Client: Which surface of the target does my antibody Fv cover?

The target is a plasmid stabilization system protein from Chitinophagaceae: MPYKLVYFDEVKQDIKEAKEWYRLQLKGLEKRFAQDIKTTILRLKERPTVHAIRYKNVRIAHPDIFPYAIHFYIDESSQTIVITAITHNSRNPIFSQKRT

The starting Fv is: VH: QVQLVQSGAEVKKPGSSVKVSCKASGYTFKLYAIHWVRQAPGQGLEWIGWIFAFIGMTEYNEKFKGKATITADESTNTAYMELSSLRSEDTAVYYCARKEGGKGLAYWGQGTLVTVSS VL: DIQMTQSPSTLSASVGDRVTITCRSSQSLLDDYGDNYFEWYQQKPGKAPKLLIYKASNLASGVPARFSGSGSGTEFTLTISSLQPDDFATYYCFQDFTLAATFGQGTKVEVK

A model of the two together, with the target as the first chain:
């Protein structure tokens, strides 16, 4: 059965901030970033359990190109993948853990 | 303070190669692109390419593809540009530069003169 | 490849003159956010270039108010309202609208 995708509201801001930062560095990088995130989310939706639990009930998937982490958990009762954060790898992980 | 310090002048023979360094300080090196620009004597500025170490990406001016190779070493906060198969037309001052976020190339190295003579 | 064409190539002027330099790009440099990915640089012999104007019209830090930039899309202008002795230099336009950047060929402002 296909998983439903739900995003924490903070994830929209996470993406917006990253895209703006890349756009200001080099025009076009924000589009490559967004596509890398999109393809990674599509892959984790197909096979979410290949990603080990890293803290609490949260798993991490990594995009192919950009050094980010997509934080998510699986709610099996509703067949839902909940995206909780999208952070670059050098961020302090305590911020994303606090969301859950 | 953001600072870009380049290696010293080089004198090279045609057909050889040269590697110019650009050591960065005063910021998180891997998070910003380093651009390379050249200027032949009496000529204008030519953009060569950039490297963005954080994402492991480079981009080159088509003219310099196969001629220039841009690399970075995050452990030393240093970008490099290597020129191969040097010709007299490659005699130039070579600059590295970094963008000020949301603005232009605000930070420049001092330039490295590469002289190619027989 | 975005081509950048400056005019004039050389300009003779006297202290106190109003100086105007233009740059045309082969494609629009205006993004969806209203930003032009266009800059002006000043260079003196033996020195690295200096950023003057970014996003077509914003003065860089420490640049005298006599410098101004205007234009959008494909046509841009650098103006020096009253030329000073320090302003005799070569000026370059620059775009980084795509991942590959381009300089204009330069405009030399020299003593008349």
């Amino acid at each position: 059965m296909p998983y439903k995708l739900v995003y924490f509201d903070e994830v929209k801001q996470d993406i917006k901030e990253a895209k703006e930062w890349y756009r200001l560095q080099l025009k076009g990088l924000e589009k490559r970033f967004a596509q890398d995130i999109k393809t990674t989310i599509l892959r984790l939706k197909e096979r979410p359990t290949v990603h080990a639990i890293r803290y609490k009930n949260v798993r991490i998937a990594h995009p192919d190109i950009f050094p980010y982490a997509i934080h998510f958990y699986i709610d099996e009762s509703s067949q839902t993948i909940v995206i909780t954060a999208i952070t670059h790898n050098s961020r302090n992980p305590i911020f994303s853990q606090k969301r859950t | 303070q953001v600072q870009l310090v380049q290696s010293g002048a080089e004198v090279k023979k045609p057909g050889s190669s040269v590697k110019v360094s650009c050591k960065a300080s005063g910021y998180t090196f891997k998070l910003y692109a380093i651009h390379w620009v050249r200027q032949a004597p009496g000529q204008g500025l030519e953009w060569i390419g950039w490297i963005f170490a954080f994402i492991g990406m480079t981009e080159y001016n088509e003219k310099f593809k196969g001629k220039a190779t841009i690399t970075a070493d995050e452990s030393t906060n240093t970008a490099y540009m290597e020129l191969s198969s040097l010709r007299s037309e490659d005699t130039a001052v070579y600059y590295c530069a970094r963008k000020e976020g949301g603005k232009g190339l605000a930070y420049w190295g001092q330039g490295t003169l590469v002289t190619v003579s027989s | 490849d975005i081509q950048m064409t400056q005019s004039p190539s050389t300009l003779s002027a006297s202290v106190g003159d109003r100086v105007t330099i233009t740059c045309r790009s082969s494609q629009s440099l205006l993004d969806d956010y209203g930003d032009n990915y266009f800059e002006w640089y000043q260079q003196k012999p033996g020195k690295a270039p200096k950023l003057l104007i970014y996003k077509a019209s914003n003065l860089a830090s420490g640049v005298p108010a006599r410098f101004s930039g205007s234009g959008s899309g494909t046509e841009f202008t650098l103006t020096i309202s009253s030329l000073q002795p320090d302003d005799f230099a070569t000026y370059y336009c620059f775009q980084d609208f795509t991942l590959a950047a381009t300089f204009g060929q330069g405009t030399k402002v020299e003593v008349k």

Consultant: It covers a helix and loop running from W21 to R32, plus nearby F66, P67 and H88. Every structure and binding effect here is a computational prediction, with nothing measured. Bare residue names belong to the target, while H: and L: mark the heavy and light chains, each numbered sequentially. Each mutant is compared with the parent, the best design so far.

Client: What do H:G101A and L:Y33K do? H:G101 grazes Q25, and L:Y33 lies against R23.

Consultant: Computed binding goes up, and this mutant becomes the parent. H:A101 brushes L24 as well as Q25, while L:K33 stays against R23 despite their like charges. The added methyl may improve the fit, or the lysine may benefit from acidic E20 nearby, but neither swap is tested alone.

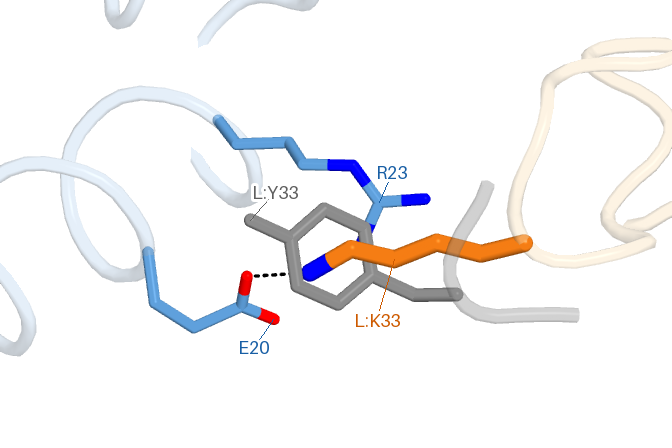
L:Y33K near E20 and R23, with the old side chain gray, the new one orange and target residues blue. Only one of the repeated predictions is pictured each time, with dashes for its possible hydrogen bonds; the text goes by what most predictions agree on, which may be fewer bonds.

Client: Next come H:L31H and H:F54E. H:L31 touches W21 and P93, and H:F54 meets W21, Y22, H88 and N92.

Consultant: The pair is expected to help, so both swaps join the parent. H:H31 keeps W21, and H:E54 hydrogen-bonds to Y22 and H88 while resting on P67. A carboxylate may suit those polar ring groups better than a phenyl does, though the credit cannot be divided.

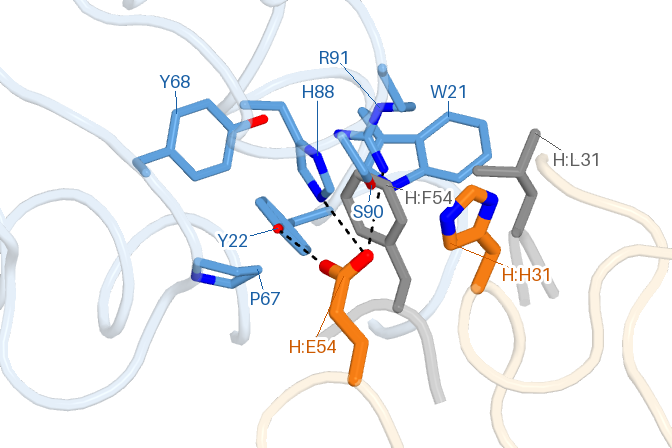
H:F54E and H:L31H among W21, Y22, P67, H88 and their neighbors.

Client: And H:I55S with L:T98R? H:I55 sits against L29 and F66, while L:T98 just reaches K27.

Consultant: That mutant is less likely to bind, by the model. H:S55 touches I65 instead, L:R98 only skims K27, and L:F97 loses its hold on K27. A small polar serine probably leaves the hydrophobic patch poorly covered, though the arginine may contribute.

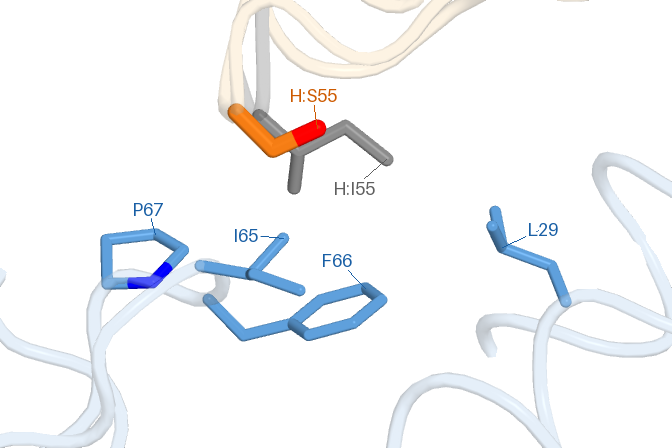
H:I55S beside L29, I65, F66 and P67.

Client: What about L:D31T and L:D35S, in CDR-L1? L:D31 now leans on K27, and L:D35 grazes R23.

Consultant: Down goes computed binding. L:T31 still meets K27, but L:S35 has no lasting contact, and a salt bridge the parent makes from L:K33 to E20 disappears. Removing two negative charges beside a basic patch is a plausible cause.

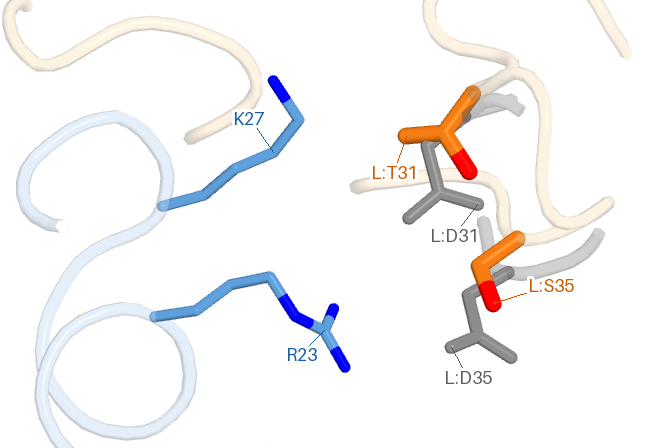
L:D31T and L:D35S with R23 and K27.

Client: Take H:W50N and H:F52Y. H:W50 covers L26, and H:F52 nestles among Y22, Q25, L26 and L29.

Consultant: These are expected to hurt badly. H:N50 hardly reaches L26, and H:Y52 loses it while keeping the others. Stripping aromatic cover from that leucine is the likely cost, whichever swap matters more.

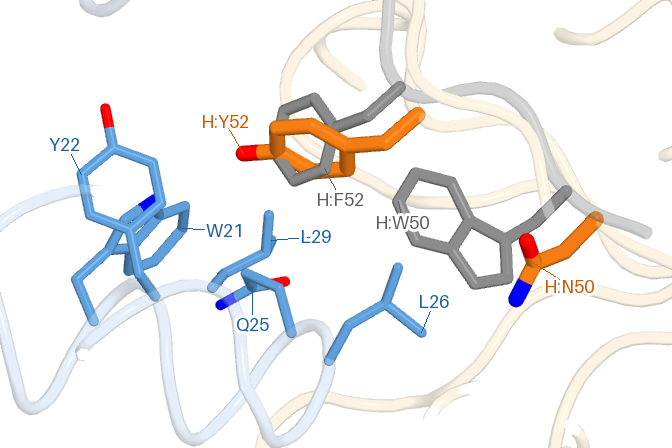
H:F52Y and H:W50N around Y22, Q25, L26 and L29.

Client: How does L:D96N fare? The aspartate makes only glancing contact with K27.

Consultant: Computed binding holds steady, and the parent stays. The asparagine is just as marginal, so this charge seems dispensable. The L:K33 bridge to E20 vanishes here too, which suggests that losing it costs little.

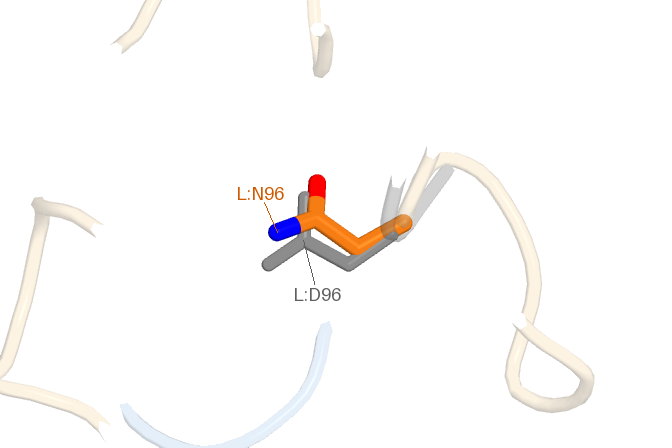
L:D96N, with no target residue close enough to draw.

Client: In CDR-H1, H:Y32 rests against Q25. What does H:Y32R do?

Consultant: It is about as likely to bind as the parent, by the model, and is not kept. Arginine maintains the contact and adds a hydrogen bond to Q25. Its long chain and flat tip may simply stand in for the ring.

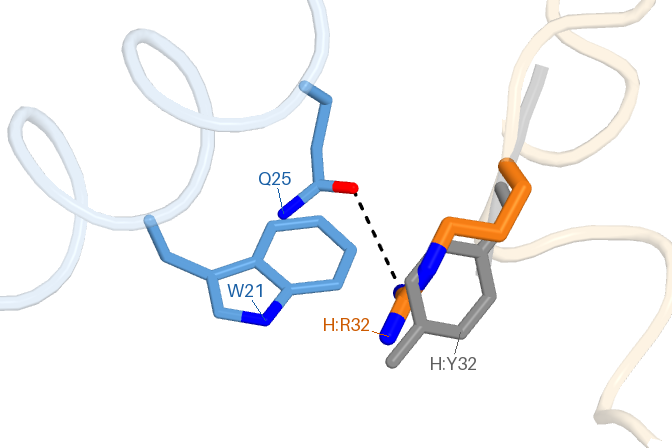
H:Y32R next to W21 and Q25.

Client: Suppose we combine L:D31G and L:Y37F. L:D31 touches K27, as does L:Y37, which also hydrogen-bonds to R23.

Consultant: No real change in binding is expected. L:F37 lies against both residues without the hydrogen bond, and L:G31 only brushes them. L:D32 picks up a salt bridge to R23, which may compensate. Neither swap is carried forward.

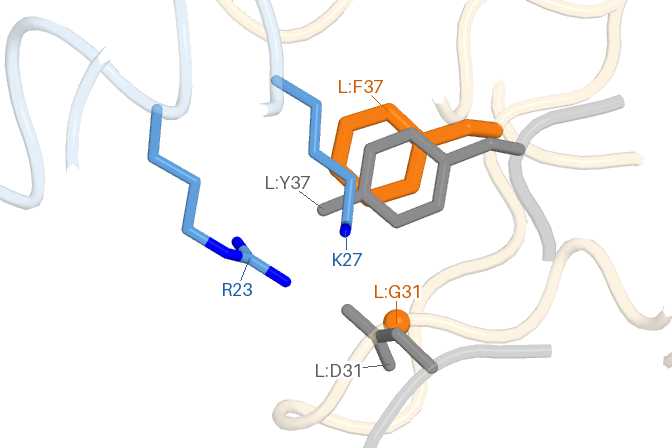
L:Y37F and L:D31G facing R23 and K27.

Client: H:H31 lies against W21. What happens with H:H31F?

Consultant: Computed binding stays level, so the histidine remains. Phenylalanine touches W21 too, suggesting that either ring will serve.

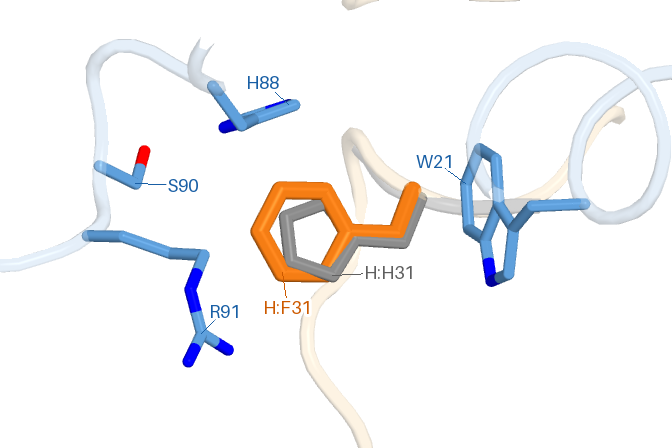
H:H31F near W21, H88, S90 and R91.

Client: And H:H31F together with L:L99W? Besides the histidine's contact with W21, L:L99 touches L26, G28 and L29.

Consultant: The pair is expected neither to help nor to hurt, and is set aside. H:F31 shifts to H88, while L:W99 meets L29 and R32 and hydrogen-bonds to the K27 backbone. Those gains may be offset by lost contacts, including H:A33 with L26 and H:M57 with L29.

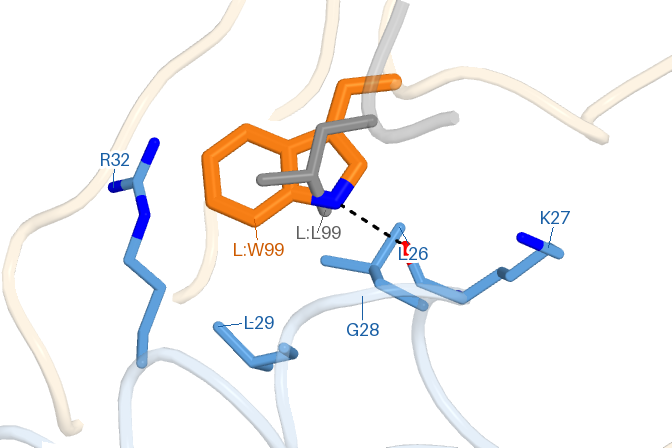
L:L99W along L26, K27, G28, L29 and R32.

Client: How about H:Y32L with L:L99Y? That replaces the ring against Q25 and the leucine over L26, G28 and L29.

Consultant: This mutant is far less likely to bind, by the model. H:L32 makes no stable contact. L:Y99 touches K27 and hydrogen-bonds to R32 and the G28 backbone, but gives up L26 and L29, which also lose H:F52 and H:I55 respectively. The new polar bonds apparently cannot repay the lost packing, though either swap could be responsible.

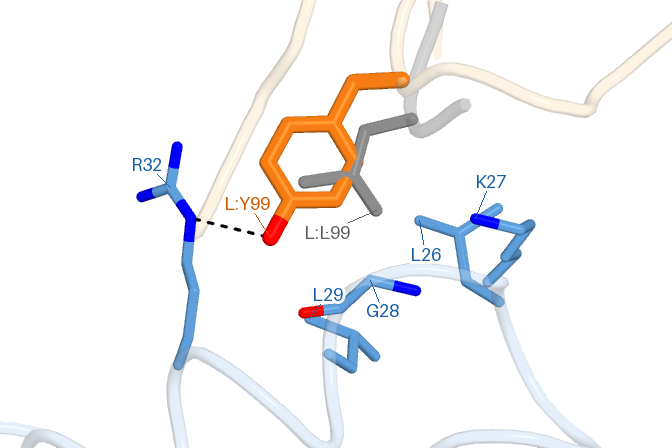
L:L99Y beside L26, K27, G28, L29 and R32.

Client: What of H:Y32Q alone, again replacing the tyrosine against Q25?

Consultant: It is expected to hurt. Glutamine scarcely reaches Q25, and elsewhere H:I55 loses L29 and L:L99 loses L26. Since arginine is tolerated, the position seems to need a side chain large enough to stay against Q25.

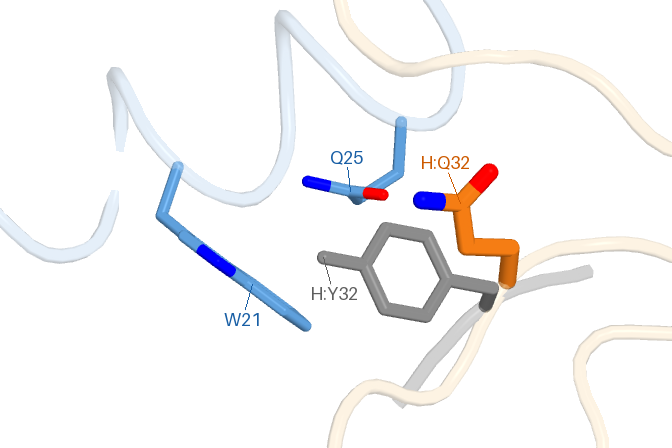
H:Y32Q with W21 and Q25.

Client: In CDR-H2, consider H:I55L and H:M57Y. Both original residues touch L29, and H:I55 also touches F66.

Consultant: Computed binding falls. H:L55 keeps the same partners, and H:Y57 adds R32 and I65, although L:L99 loses L29. The contacts do not clearly explain the drop.

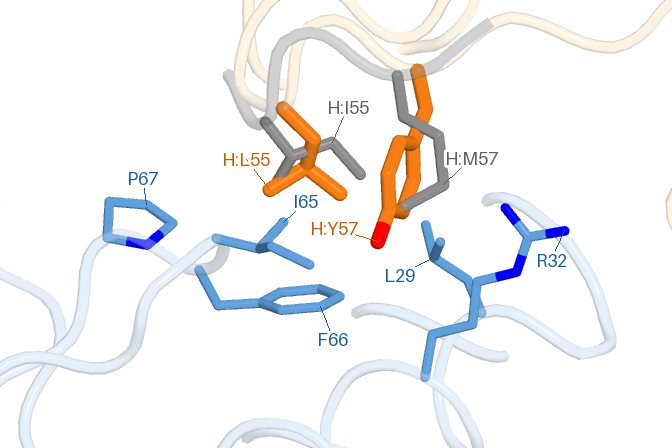
H:I55L and H:M57Y among L29, R32, I65, F66 and P67.

Client: What follows from H:F52S and H:A101W? H:F52 contacts Y22, Q25, L26 and L29, and H:A101 now sits against L24.

Consultant: A steep drop in computed binding. H:W101 spreads over W21, L24 and Q25, but H:S52 has no persistent contact. Emptying that central hydrophobic site probably outweighs anything the tryptophan adds, though its bulk could also interfere.

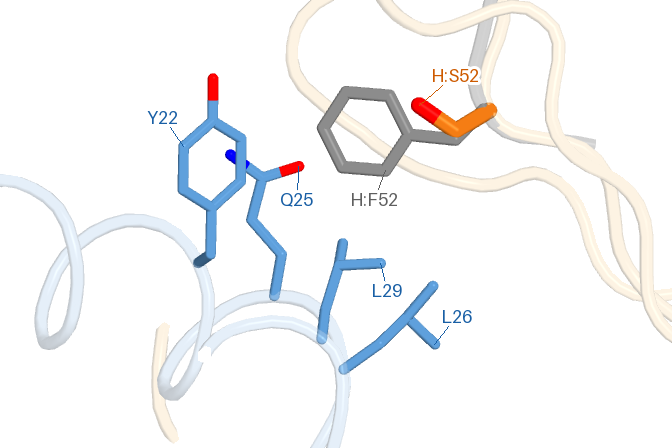
H:F52S facing Y22, Q25, L26 and L29.

Client: In CDR-L3, L:F97 lies along K27. What about L:F97T?

Consultant: By the model, the chance of binding hardly moves, and the parent stands. Threonine only skims K27, but that lysine gains a salt bridge from L:D31 and a backbone hydrogen bond with L:L99. These may make up for the ring.

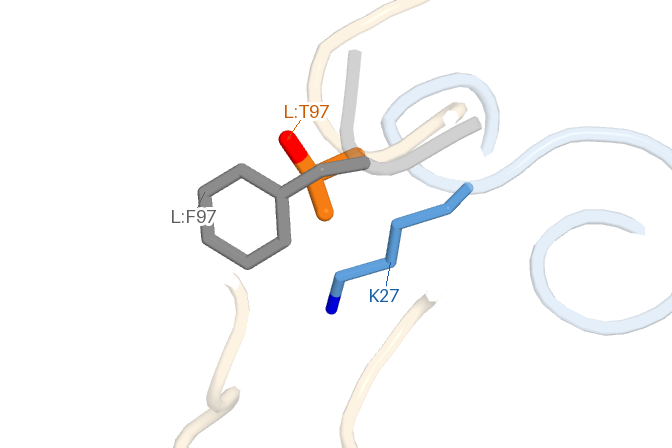
L:F97T next to K27.

Client: Now H:K30E with H:I55W. H:K30 has no regular partner on the target, and H:I55 covers L29 and F66.

Consultant: The mutant is much less likely to bind, by the model. H:E30 finds no partner either. H:W55 leaves L29 for I65, F66 and P67, and H:F52 loses L26. The indole may be too bulky here, although an effect of the charge reversal cannot be excluded.

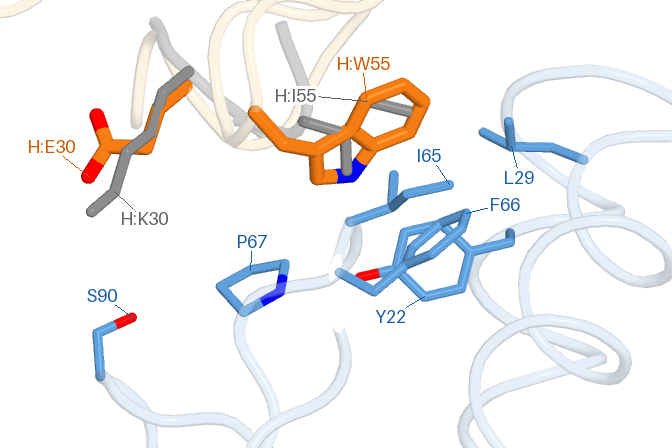
H:I55W and H:K30E with Y22, L29, I65, F66, P67 and S90.

Client: L:K33 forms a salt bridge with E20 and sits near the like charge of R23. What does L:K33R do?

Consultant: Computed binding is essentially unchanged, so lysine stays. Arginine keeps both the bridge and the like-charge neighbor, and leans on R23. The two basic residues appear interchangeable.

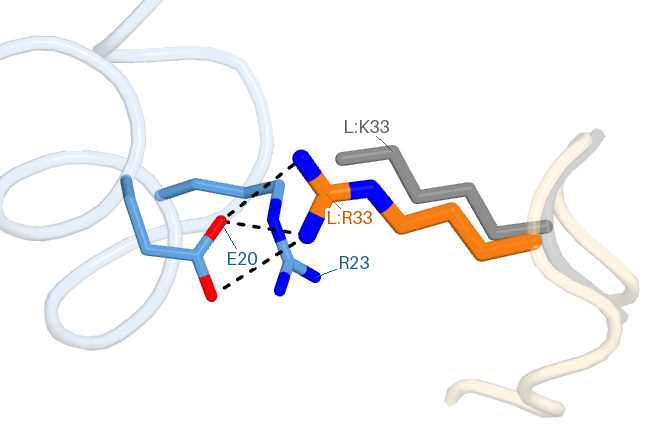
L:K33R with E20 and R23.

Client: And L:L99F on its own, replacing the leucine that touches L26, G28 and L29?

Consultant: It is expected to help, and it becomes the parent. Phenylalanine gives up L26 but keeps G28 and L29 while adding K27 and R32. The ring probably spans the loop well: the tryptophan mutant lacks the G28 contact and the tyrosine mutant lacks L29, though each carries a second swap.

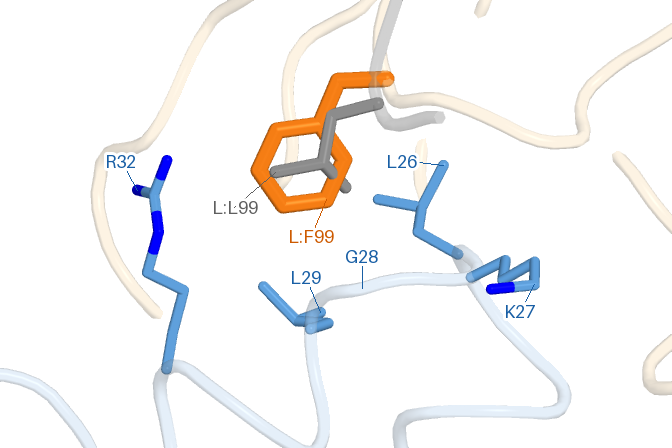
L:L99F against the stretch of L26, K27, G28, L29 and R32.

Client: Which design comes out best overall?

Consultant: That last mutant, carrying H:L31H, H:F54E, H:G101A, L:Y33K and L:L99F. It is far more likely to bind than the starting Fv, by the model, and its interface is predicted with confidence.

Its sequence is: VH: QVQLVQSGAEVKKPGSSVKVSCKASGYTFKHYAIHWVRQAPGQGLEWIGWIFAEIGMTEYNEKFKGKATITADESTNTAYMELSSLRSEDTAVYYCARKEAGKGLAYWGQGTLVTVSS VL: DIQMTQSPSTLSASVGDRVTITCRSSQSLLDDKGDNYFEWYQQKPGKAPKLLIYKASNLASGVPARFSGSGSGTEFTLTISSLQPDDFATYYCFQDFTFAATFGQGTKVEVK

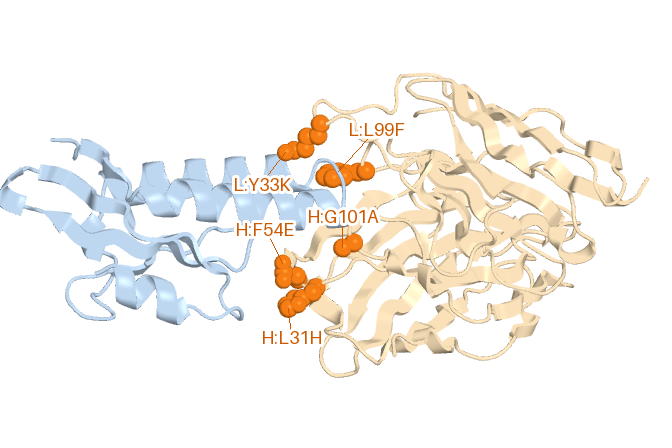
The final complex, with the target pale blue, the binder pale orange and side chains that differ from the start as orange spheres.

Client: So what does this target want from a binder?

Consultant: The predictions favor close hydrophobic cover of L26 and L29: aromatics at H:W50 and H:F52, a medium branched side chain at H:I55, and phenylalanine at L:F99, reaching to R32. That last choice is the only gain traced to a single swap.

Around this core, they favor a hydrogen-bond acceptor, H:E54, toward Y22 and H88, and a large side chain, tyrosine or arginine, at H:Y32 against Q25. Acidic CDR-L1 residues suit R23 and K27; in the final model L:D31 and L:D35 both form salt bridges with R23. There is more latitude at H:H31, L:K33, L:D96 and L:F97.

The predictions argue against small polar residues in the core, shortening H:Y32, and removing both of those aspartates together. Every mutant that replaces H:I55 also lowers computed binding, though always alongside another swap. Extra contacts at the rim are not expected to rescue a design that uncovers the two leucines.